Target, a bacterial Mth938-like domain-containing protein (possibly one domain of it): MKIENYSFGRITIDGKTYISDVIIYPGKVDASWWRKEGHNLQVVDLTDVIKAKPDMLIIGTGSPGLMKVPKETKSHLESQGIEVQVAITAKAVEMFNKIQSEIHQSGKDKRVIAAFHLTC

Starting design, a 63-residue minibinder: SLEDPKVRLFARMVEYIIENRIPGLEELFALVFAMAEETLTDKQWDRFVKRVDIFDYSWQRRQ

This is the structural model for those sequences.
Amino acid sequence: MKIENYSFGRITIDGKTYISDVIIYPGKVDASWWRKEGHNLQVVDLTDVIKAKPDMLIIGTGSPGLMKVPKETKSHLESQGIEVQVAITAKAVEMFNKIQSEIHQSGKDKRVIAAFHLTC
Amino acid sequence: SLEDPKVRLFARMVEYIIENRIPGLEELFALVFAMAEETLTDKQWDRFVKRVDIFDYSWQRRQ
């Protein structure tokens, strides 16, 4: 999976452009992701991510970084063995591409999921 | 009006940037949110973020 472009409200992944918030799984994109409270990321918003048991979750907090990732949510994810990286979405996109490239070059079986808020 | 004037000011700036797809909007957001964070109390900030969030989701669905 490679992210070709990100701008406010728009992300292009493997040649397909999405205009909604996304969760990027290995081999698929969930373009129907949404949160119970839009500015506050709760464990309930990440149930499918937790079920997938990734090694890492990269969280994009929106263009200005307004989406909060509470300590409780981050601690719960870490308790499940998931490494959590949080950044504004433009930087989170860069992190995702860099990490995916490193995994591809190493040949390691590391599963990375990304959850990106695309707007404010 | 029942809404705090400072909250309304910063929220309308964000709404304008979004509605008009202002070029360089990422840099404009960084400026507007930095000014709001410096100017608003914690309570005003929470109201501002909530208003922006509601507008943002509504705008996104209209796309």
């Amino acid at each position: 999976m490679k992210i070709e472009n990100y701008s406010f409200g728009r992300i292009t992944i493997d040649g397909k452009t999405y205009i909604s918030d996304v969760i990027i799984y290995p081999g698929k994109v969930d373009a129907s992701w949404w949160r119970k409270e839009g500015h506050n990321l709760q464990v309930v918003d990440l149930t499918d991510v937790i079920k997938a048991k990734p090694d890492m979750l990269i969280i994009g907090t929106g263009s200005p970084g307004l989406m909060k990732v509470p300590k409780e949510t981050k601690s719960h994810l870490e308790s499940q063995g998931i490494e959590v990286q949080v950044a504004i979405t433009a930087k989170a996109v860069e992190m995702f591409n860099k990490i995916q490239s490193e995994i591809h070059q190493s040949g390691k079986d590391k599963r990375v999921i990304a959850a990106f808020h695309l707007t404010c | 009006s029942l809404e705090d004037p400072k909250v309304r000011l910063f929220a309308r700036m964000v709404e304008y940037i979004i509605e008009n797809r202002i070029p360089g909007l990422e840099e404009l957001f960084a400026l507007v949110f930095a000014m709001a964070e410096e100017t608003l109390t914690d309570k005003q900030w929470d109201r501002f973020v909530k208003r922006v969030d509601i507008f943002d989701y509504s705008w996104q669905r209209r796309q």

The site is formed by target loops. In the starting complex, target F8, P64, L66 and C120 present a largely nonpolar surface to the binder's three helices, while the third helix also reaches target I19, D21, W34, R35, G38, H39 and T119. All structures and changes in binding described here are computed from modelled interfaces, not measured. Substitutions always refer to the binder, and each variant is compared with the running best, initially the starting design.

Y57L+Q60E alters two hydrogen-bonding residues of helix 3. Y57 bonds to target R35 and lies against G38, while Q60 bonds to target D21 and the I19 backbone and rests on T119. Predicted affinity falls. The variant has no reliable pose, so its contacts are unknown, but glutamate lacks the amide donor of glutamine and could be repelled by target D21.

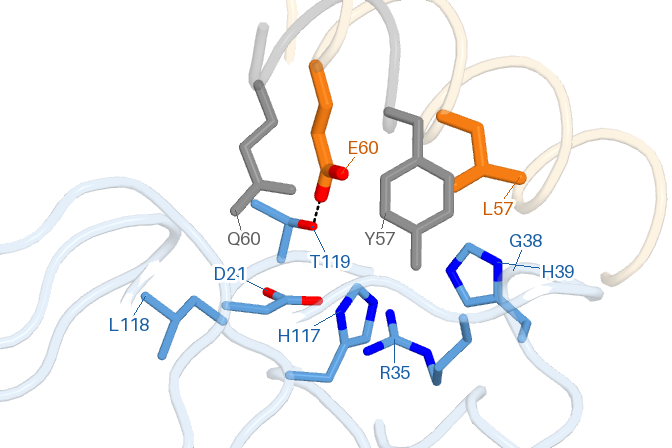
Y57L+Q60E near target D21, R35, G38 and T119, with old side chains in gray, new ones in orange and target residues in blue. These views use one predicted model apiece and draw its polar contacts as dashes; the text follows the consensus of the predictions, so the two can differ.

E26S+F29S places two serines in helix 2, where E26 grazes target F8 and S63 and F29 sits against target F8 and C120. The predicted effect is strongly negative, and the binder cannot be placed with confidence. Serine probably leaves uncovered the nonpolar surface that the ring buried.

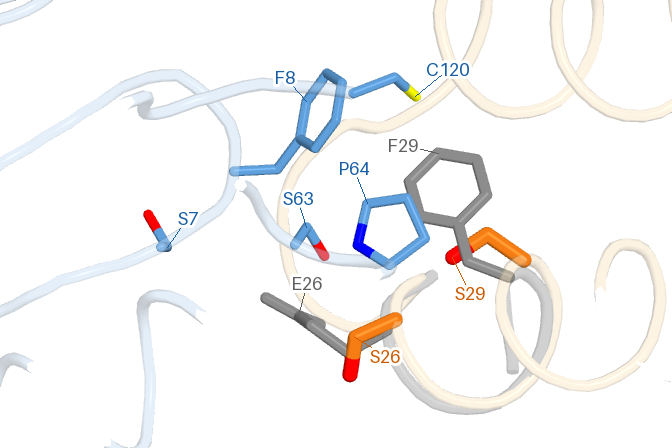
E26S+F29S beside target F8, S63, P64 and C120.

E26T+F33S changes the same glutamate along with F33, which covers target P64 and L66. Predicted binding is reduced. No dependable pose emerges, although a small polar residue is plausibly a poor partner for proline and leucine.

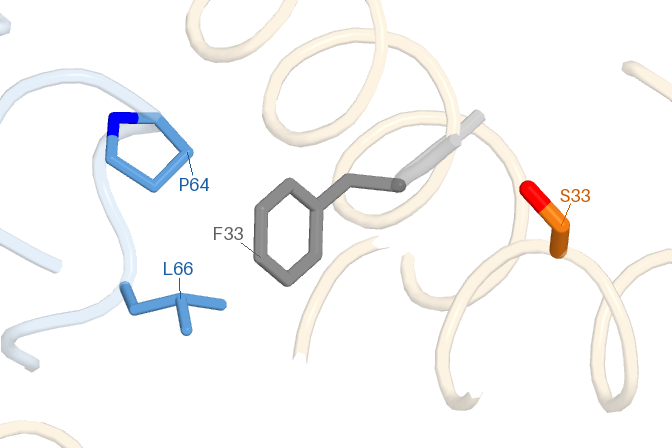
F33S with target P64 and L66.

D56N+Q60D exchanges an acid for an amide and an amide for an acid. D56 lies against target T119 and C120, hydrogen-bonding to the former and to the backbone of the latter, and Q60 links target I19 and D21. Predicted affinity falls sharply, leaving the pose uncertain. Neutralizing position 56 may weaken its bonds, and aspartate at 60 is both shorter than glutamine and of the same charge as target D21.

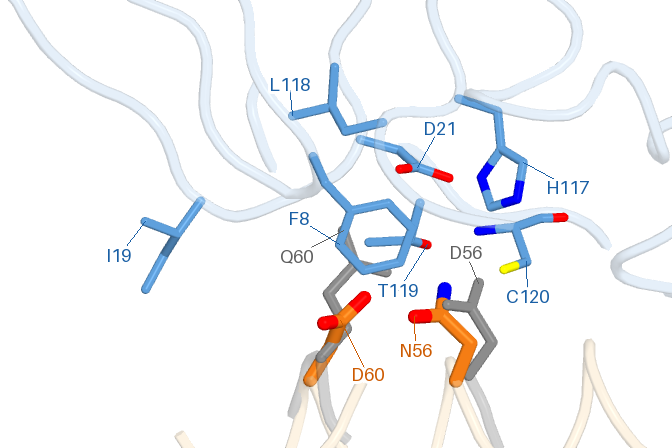
D56N+Q60D among target I19, D21, T119 and C120.

D56Y+R61F puts aromatic rings in place of that aspartate and of R61, which leans on target W34. The pair is expected to hurt considerably. There is no trustworthy complex to inspect, but tyrosine seems unlikely to reproduce the bonds of a compact carboxylate.

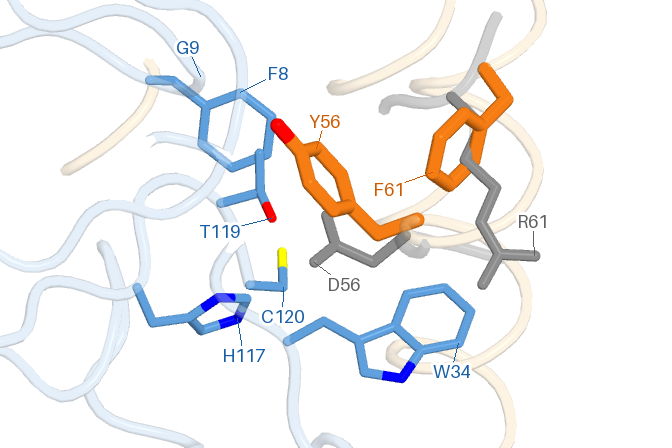
D56Y+R61F near target W34, T119 and C120.

V14K+E26L involves two marginal contacts, V14 of helix 1 with target C120 and E26 with target F8 and S63. Predicted binding is greatly reduced, with no settled pose. Such faint contacts do not explain the size of the loss.

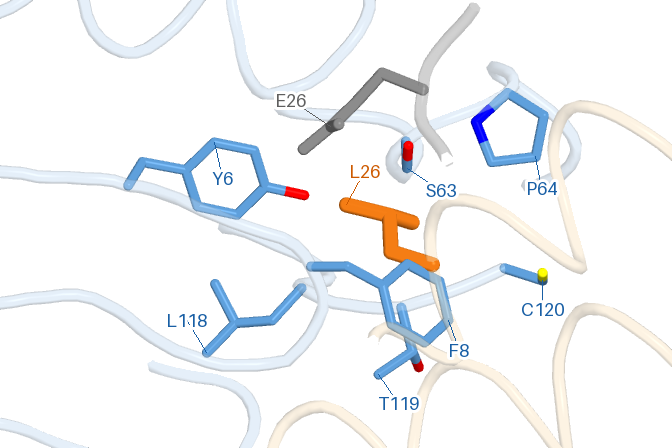
E26L with target F8, S63 and P64.

E26S+Q60S shortens both the glutamate beside target S63 and the glutamine bonded to target I19 and D21. Predicted affinity drops steeply, and the binding geometry is unresolved. Serine is probably too short to span the partners of Q60, though E26S may also contribute.

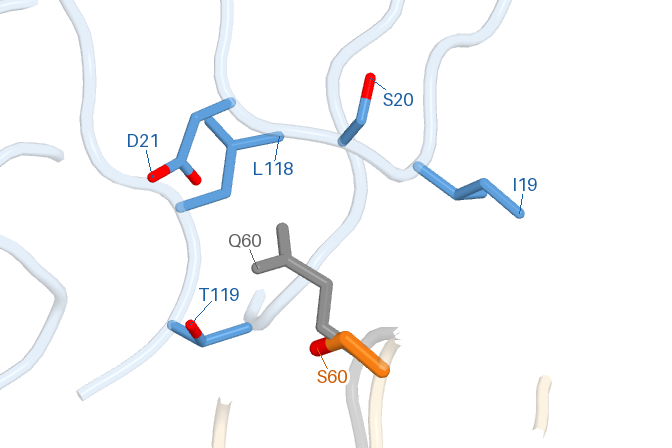
Q60S beside target I19, D21 and T119.

E26N+V52F combines an amide at the lightly engaged position 26 with a larger replacement for V52, a helix 3 residue touching target C120. The predicted effect is negative and large. No pose is reliable, but a phenyl ring could crowd a space suited to valine.

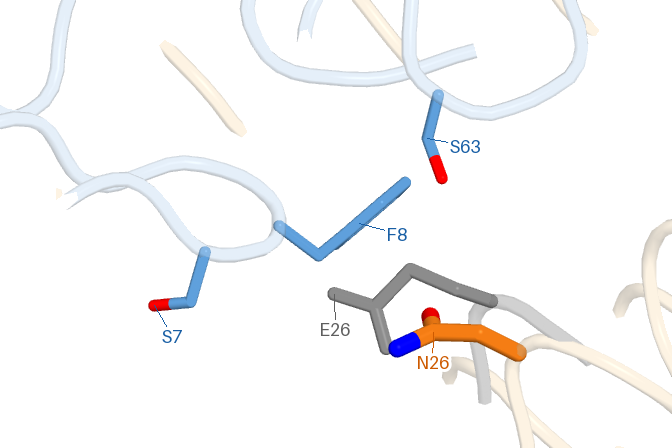
E26N near target S7, F8 and S63.

I18L+V49A modifies I18 of helix 1, which contacts target F8, and V49 of helix 3, which contacts target H39. Predicted binding is essentially unchanged, and the starting design remains the running best. Both new residues keep their partners, while binder E26, F33 and V52 gain packing against target F8, C120 and L66, respectively. These modest aliphatic changes appear to be tolerated, at least together.

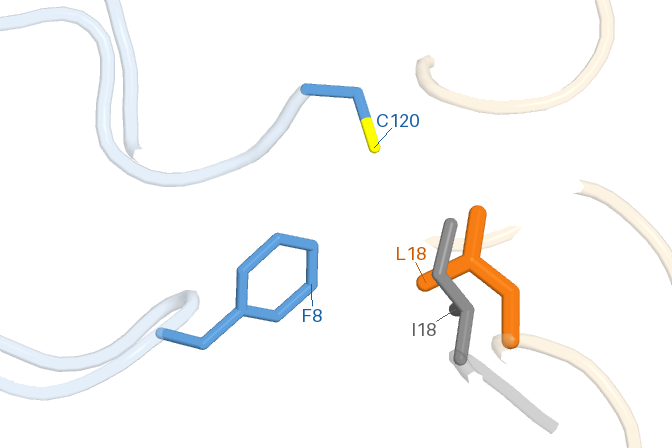
I18L with target F8 and C120.

E26W+R61A enlarges the residue bordering target F8 and S63 and truncates the one lying on target W34. Predicted affinity falls a long way, and no clear pose is found. Added bulk at 26, lost packing at 61 or both could be responsible.

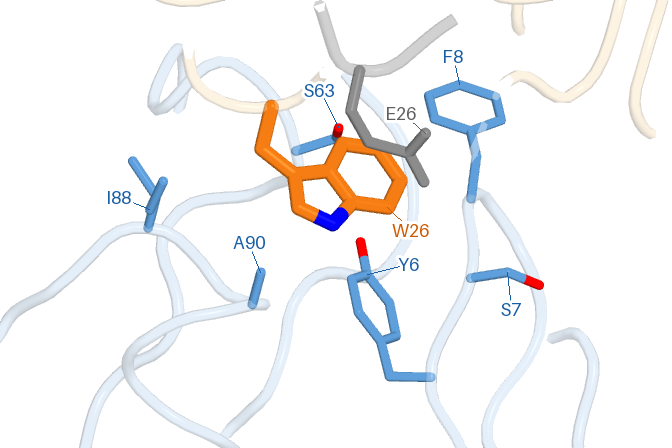
E26W among target F8, S63, I88 and A90.

F29Y+W45Y introduces tyrosine at F29, over target F8 and C120, and at W45 of helix 3, which meets target L66. This is expected to hurt badly. The placement of the binder is uncertain, but a hydroxyl is costly to bury without a partner, which may matter at either nonpolar contact.

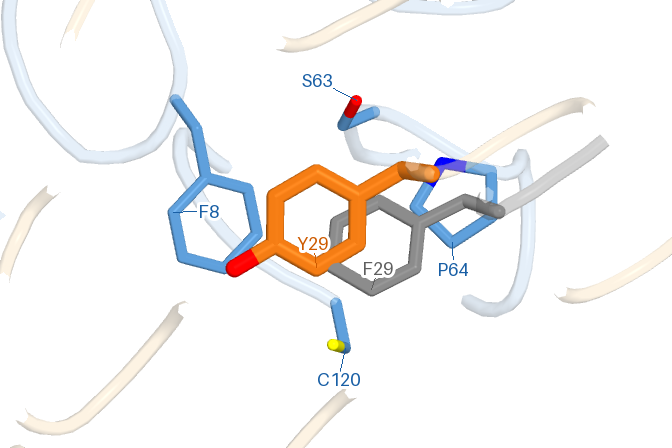
F29Y beside target F8, S63, P64 and C120.

D53N+Q60L neutralizes D53, which lies against target G38 and H39, and removes the amide that binds target I19 and D21. Predicted binding is much reduced, without a dependable pose. The inability of a leucine side chain to form hydrogen bonds is one likely cause.

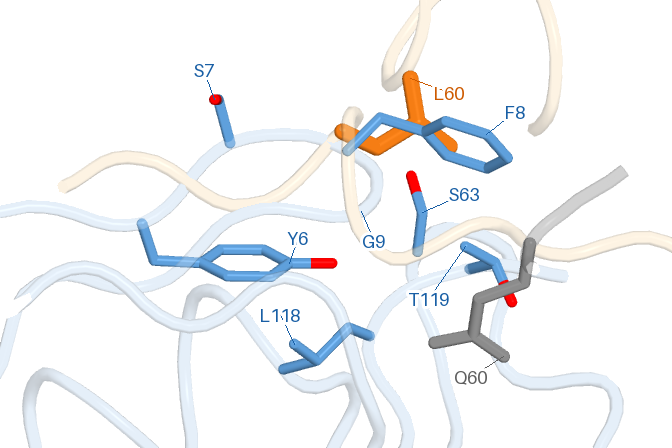
Q60L with target F8, L118 and T119.

L25M+D56E changes L25 of helix 2, in contact with target F8, and lengthens the acid at target T119 and C120 by one methylene. Predicted affinity rises, and this variant becomes the running best. M25 and E56 retain the contacts of their predecessors. Binder F29, F33 and V49 gain packing with target P64, C120 and L66, respectively, whereas V52 leaves target C120, D53 leaves target G38 and Y57 loses its bond to target R35. The longer acid may preserve the polar anchor while letting nonpolar residues settle better, but its effect cannot be separated from that of L25M.

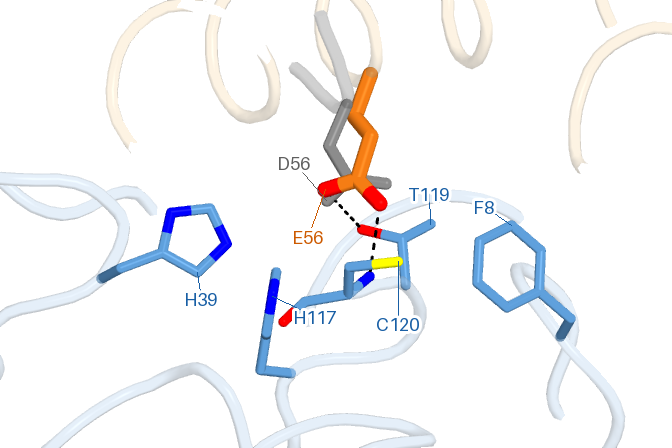
D56E near target H39, T119 and C120.

F29Y+Q63F, made on this background, alters F29, now against target F8, P64 and C120, and the terminal Q63, which only brushes target R10 and I19. The predicted effect is strongly negative, and the pose is undetermined. A second large loss involving F29Y strengthens the suspicion that its hydroxyl is unwelcome.

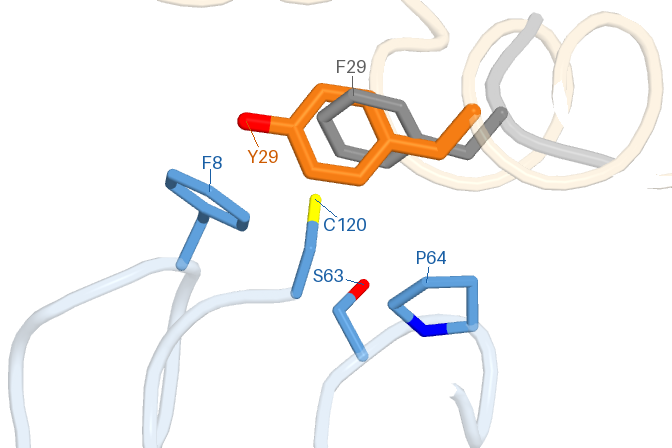
F29Y with target F8, S63, P64 and C120.

L9A+R21W replaces L9 of helix 1, which has no persistent target contact, and the loop residue R21, whose positive charge lies near that of target R10. Predicted binding is improved, and both substitutions are carried forward. A9 still makes no steady contact, while W21 lies against target F8 and M25 withdraws from it. Binder E26 gains contact with target I88 and A90, and F29 with target S63, but V49 loses target H39 and L66. Trading charge repulsion for aromatic packing is a plausible explanation, although L9A may contribute indirectly.

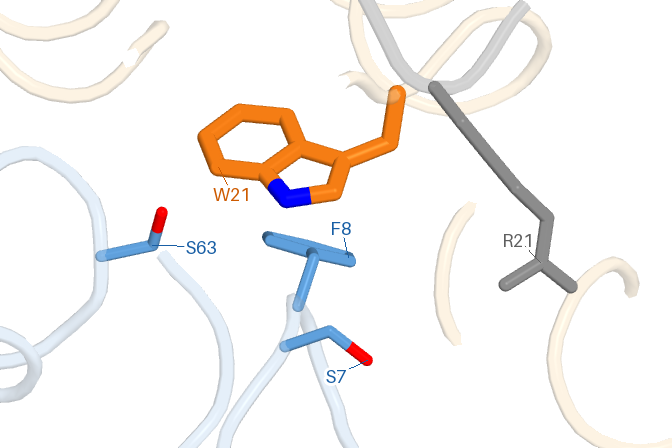
R21W beside target S7, F8 and S63.

V14L+V52M enlarges two valines near target C120. In the running best, V14 scarcely reaches it and V52 again rests against it. Predicted affinity falls markedly. The binder shifts, and neither new residue holds a steady target contact. Binder E26 moves from target I88 and A90 to S63 and P64, binder I18 meets target C120, and F29 loses target F8. The larger side chains may not fit the original arrangement.

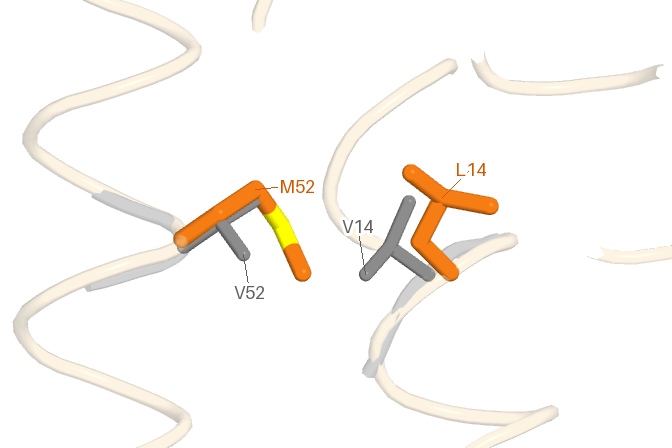
V14L+V52M, with no target residue near enough to be drawn.

F29L+Y57R replaces two aromatic residues. F29 spans target F8, S63, P64 and C120, whereas Y57 by now has no stable target contact. The predicted effect is positive, making this the running best. L29 keeps target F8, P64 and C120, and R57 hydrogen-bonds to the backbone of target R35. Binder V49 regains target H39 and L66 and binder D53 gains target H39, while E26 loses target I88 and A90 and binder A30 loses target P64. Position 29 thus appears to need nonpolar bulk but not a ring, and the long, flexible arginine may suit a backbone acceptor in the target loop. Either substitution could account for the gain.

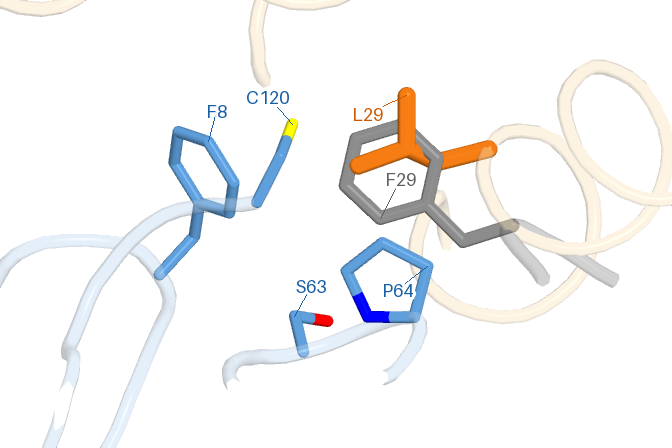
F29L among target F8, S63, P64 and C120.

F33Y+E56K adds a hydroxyl to the ring covering target P64, L66 and C120, and reverses the charge of E56, now bonded to target H39, T119 and the C120 backbone. The pair is expected to hurt. The binder adopts a different pose, with Y33 against target F8, T119 and C120 and K56 against target I19. Lysine cannot accept hydrogen bonds as a carboxylate does, which may release the original anchor.

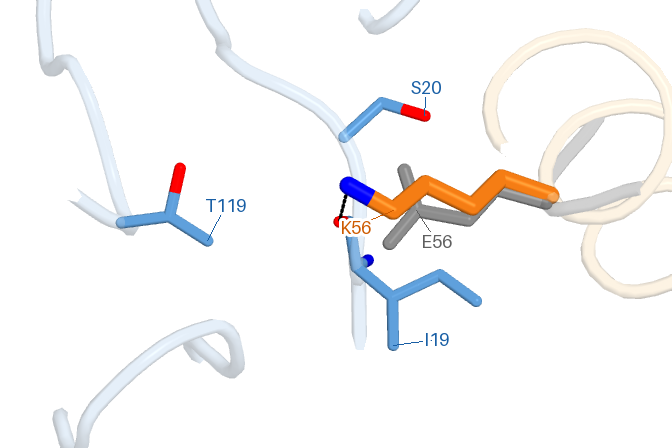
E56K with target I19, S20 and T119.

K6R+Q60R changes K6 of helix 1, which has no lasting target contact, and Q60, which bonds to the target I19 backbone and touches T119. Predicted binding is reduced. R6 remains unengaged and R60 lies against target S20 instead, while the bonds from E56 to target H39 and from R57 to target R35 disappear. Arginine may be too long for this position and so disturb its neighbors on helix 3.

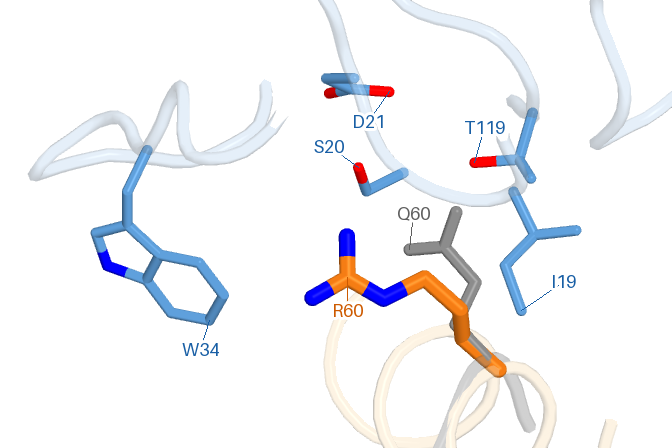
Q60R near target I19, S20, D21 and T119.

The best design overall carries L9A+R21W+L25M+F29L+D56E+Y57R, and its predicted binding is greatly improved over the start, with a confidently modelled interface.

Its sequence: SLEDPKVRAFARMVEYIIENWIPGMEELLALVFAMAEETLTDKQWDRFVKRVDIFERSWQRRQ

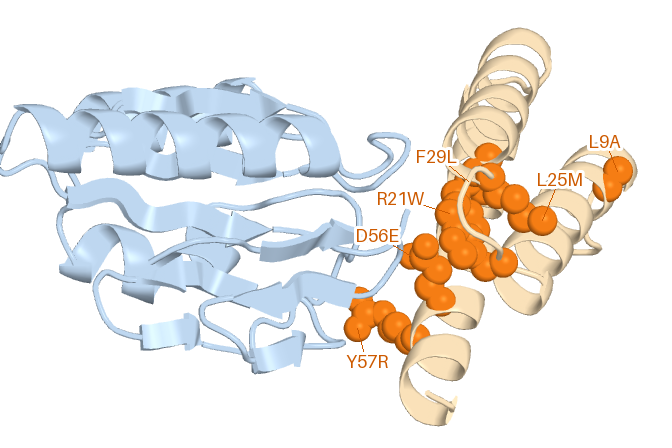
The whole final complex, with the target in pale blue, the binder in pale orange and side chains that differ from the start as orange spheres.

The predictions favor a binder that covers the target's nonpolar patch and ties helix 3 to the adjoining loops with hydrogen bonds. Because every substitution is tested in a pair, preferences at single positions are inferences. Target F8 is met by binder I18, W21, L29 and W59, with tryptophan at 21 apparently preferable to a positive charge near target R10. Target P64, L66 and C120 are covered by binder L29, F33, W45, V49 and V52, and target H39 by binder V49 and D53. Leucine or phenylalanine suits position 29, phenylalanine 33 and valine 52, while 18 and 49 allow some aliphatic variation. The favored polar residues are an acid at 56, glutamate in the best design, for target H39, T119 and the C120 backbone; arginine at 57 for the target R35 backbone; and glutamine at 60 for the target I19 backbone.

The predictions disfavor serine or tyrosine at binder positions 29 and 33, larger residues at 14 and 52, loss of the acid at 56, and every tested replacement of Q60. Variants that change E26, W45 or R61 also lose predicted affinity, but each includes another suspect substitution, so the requirements there are less certain.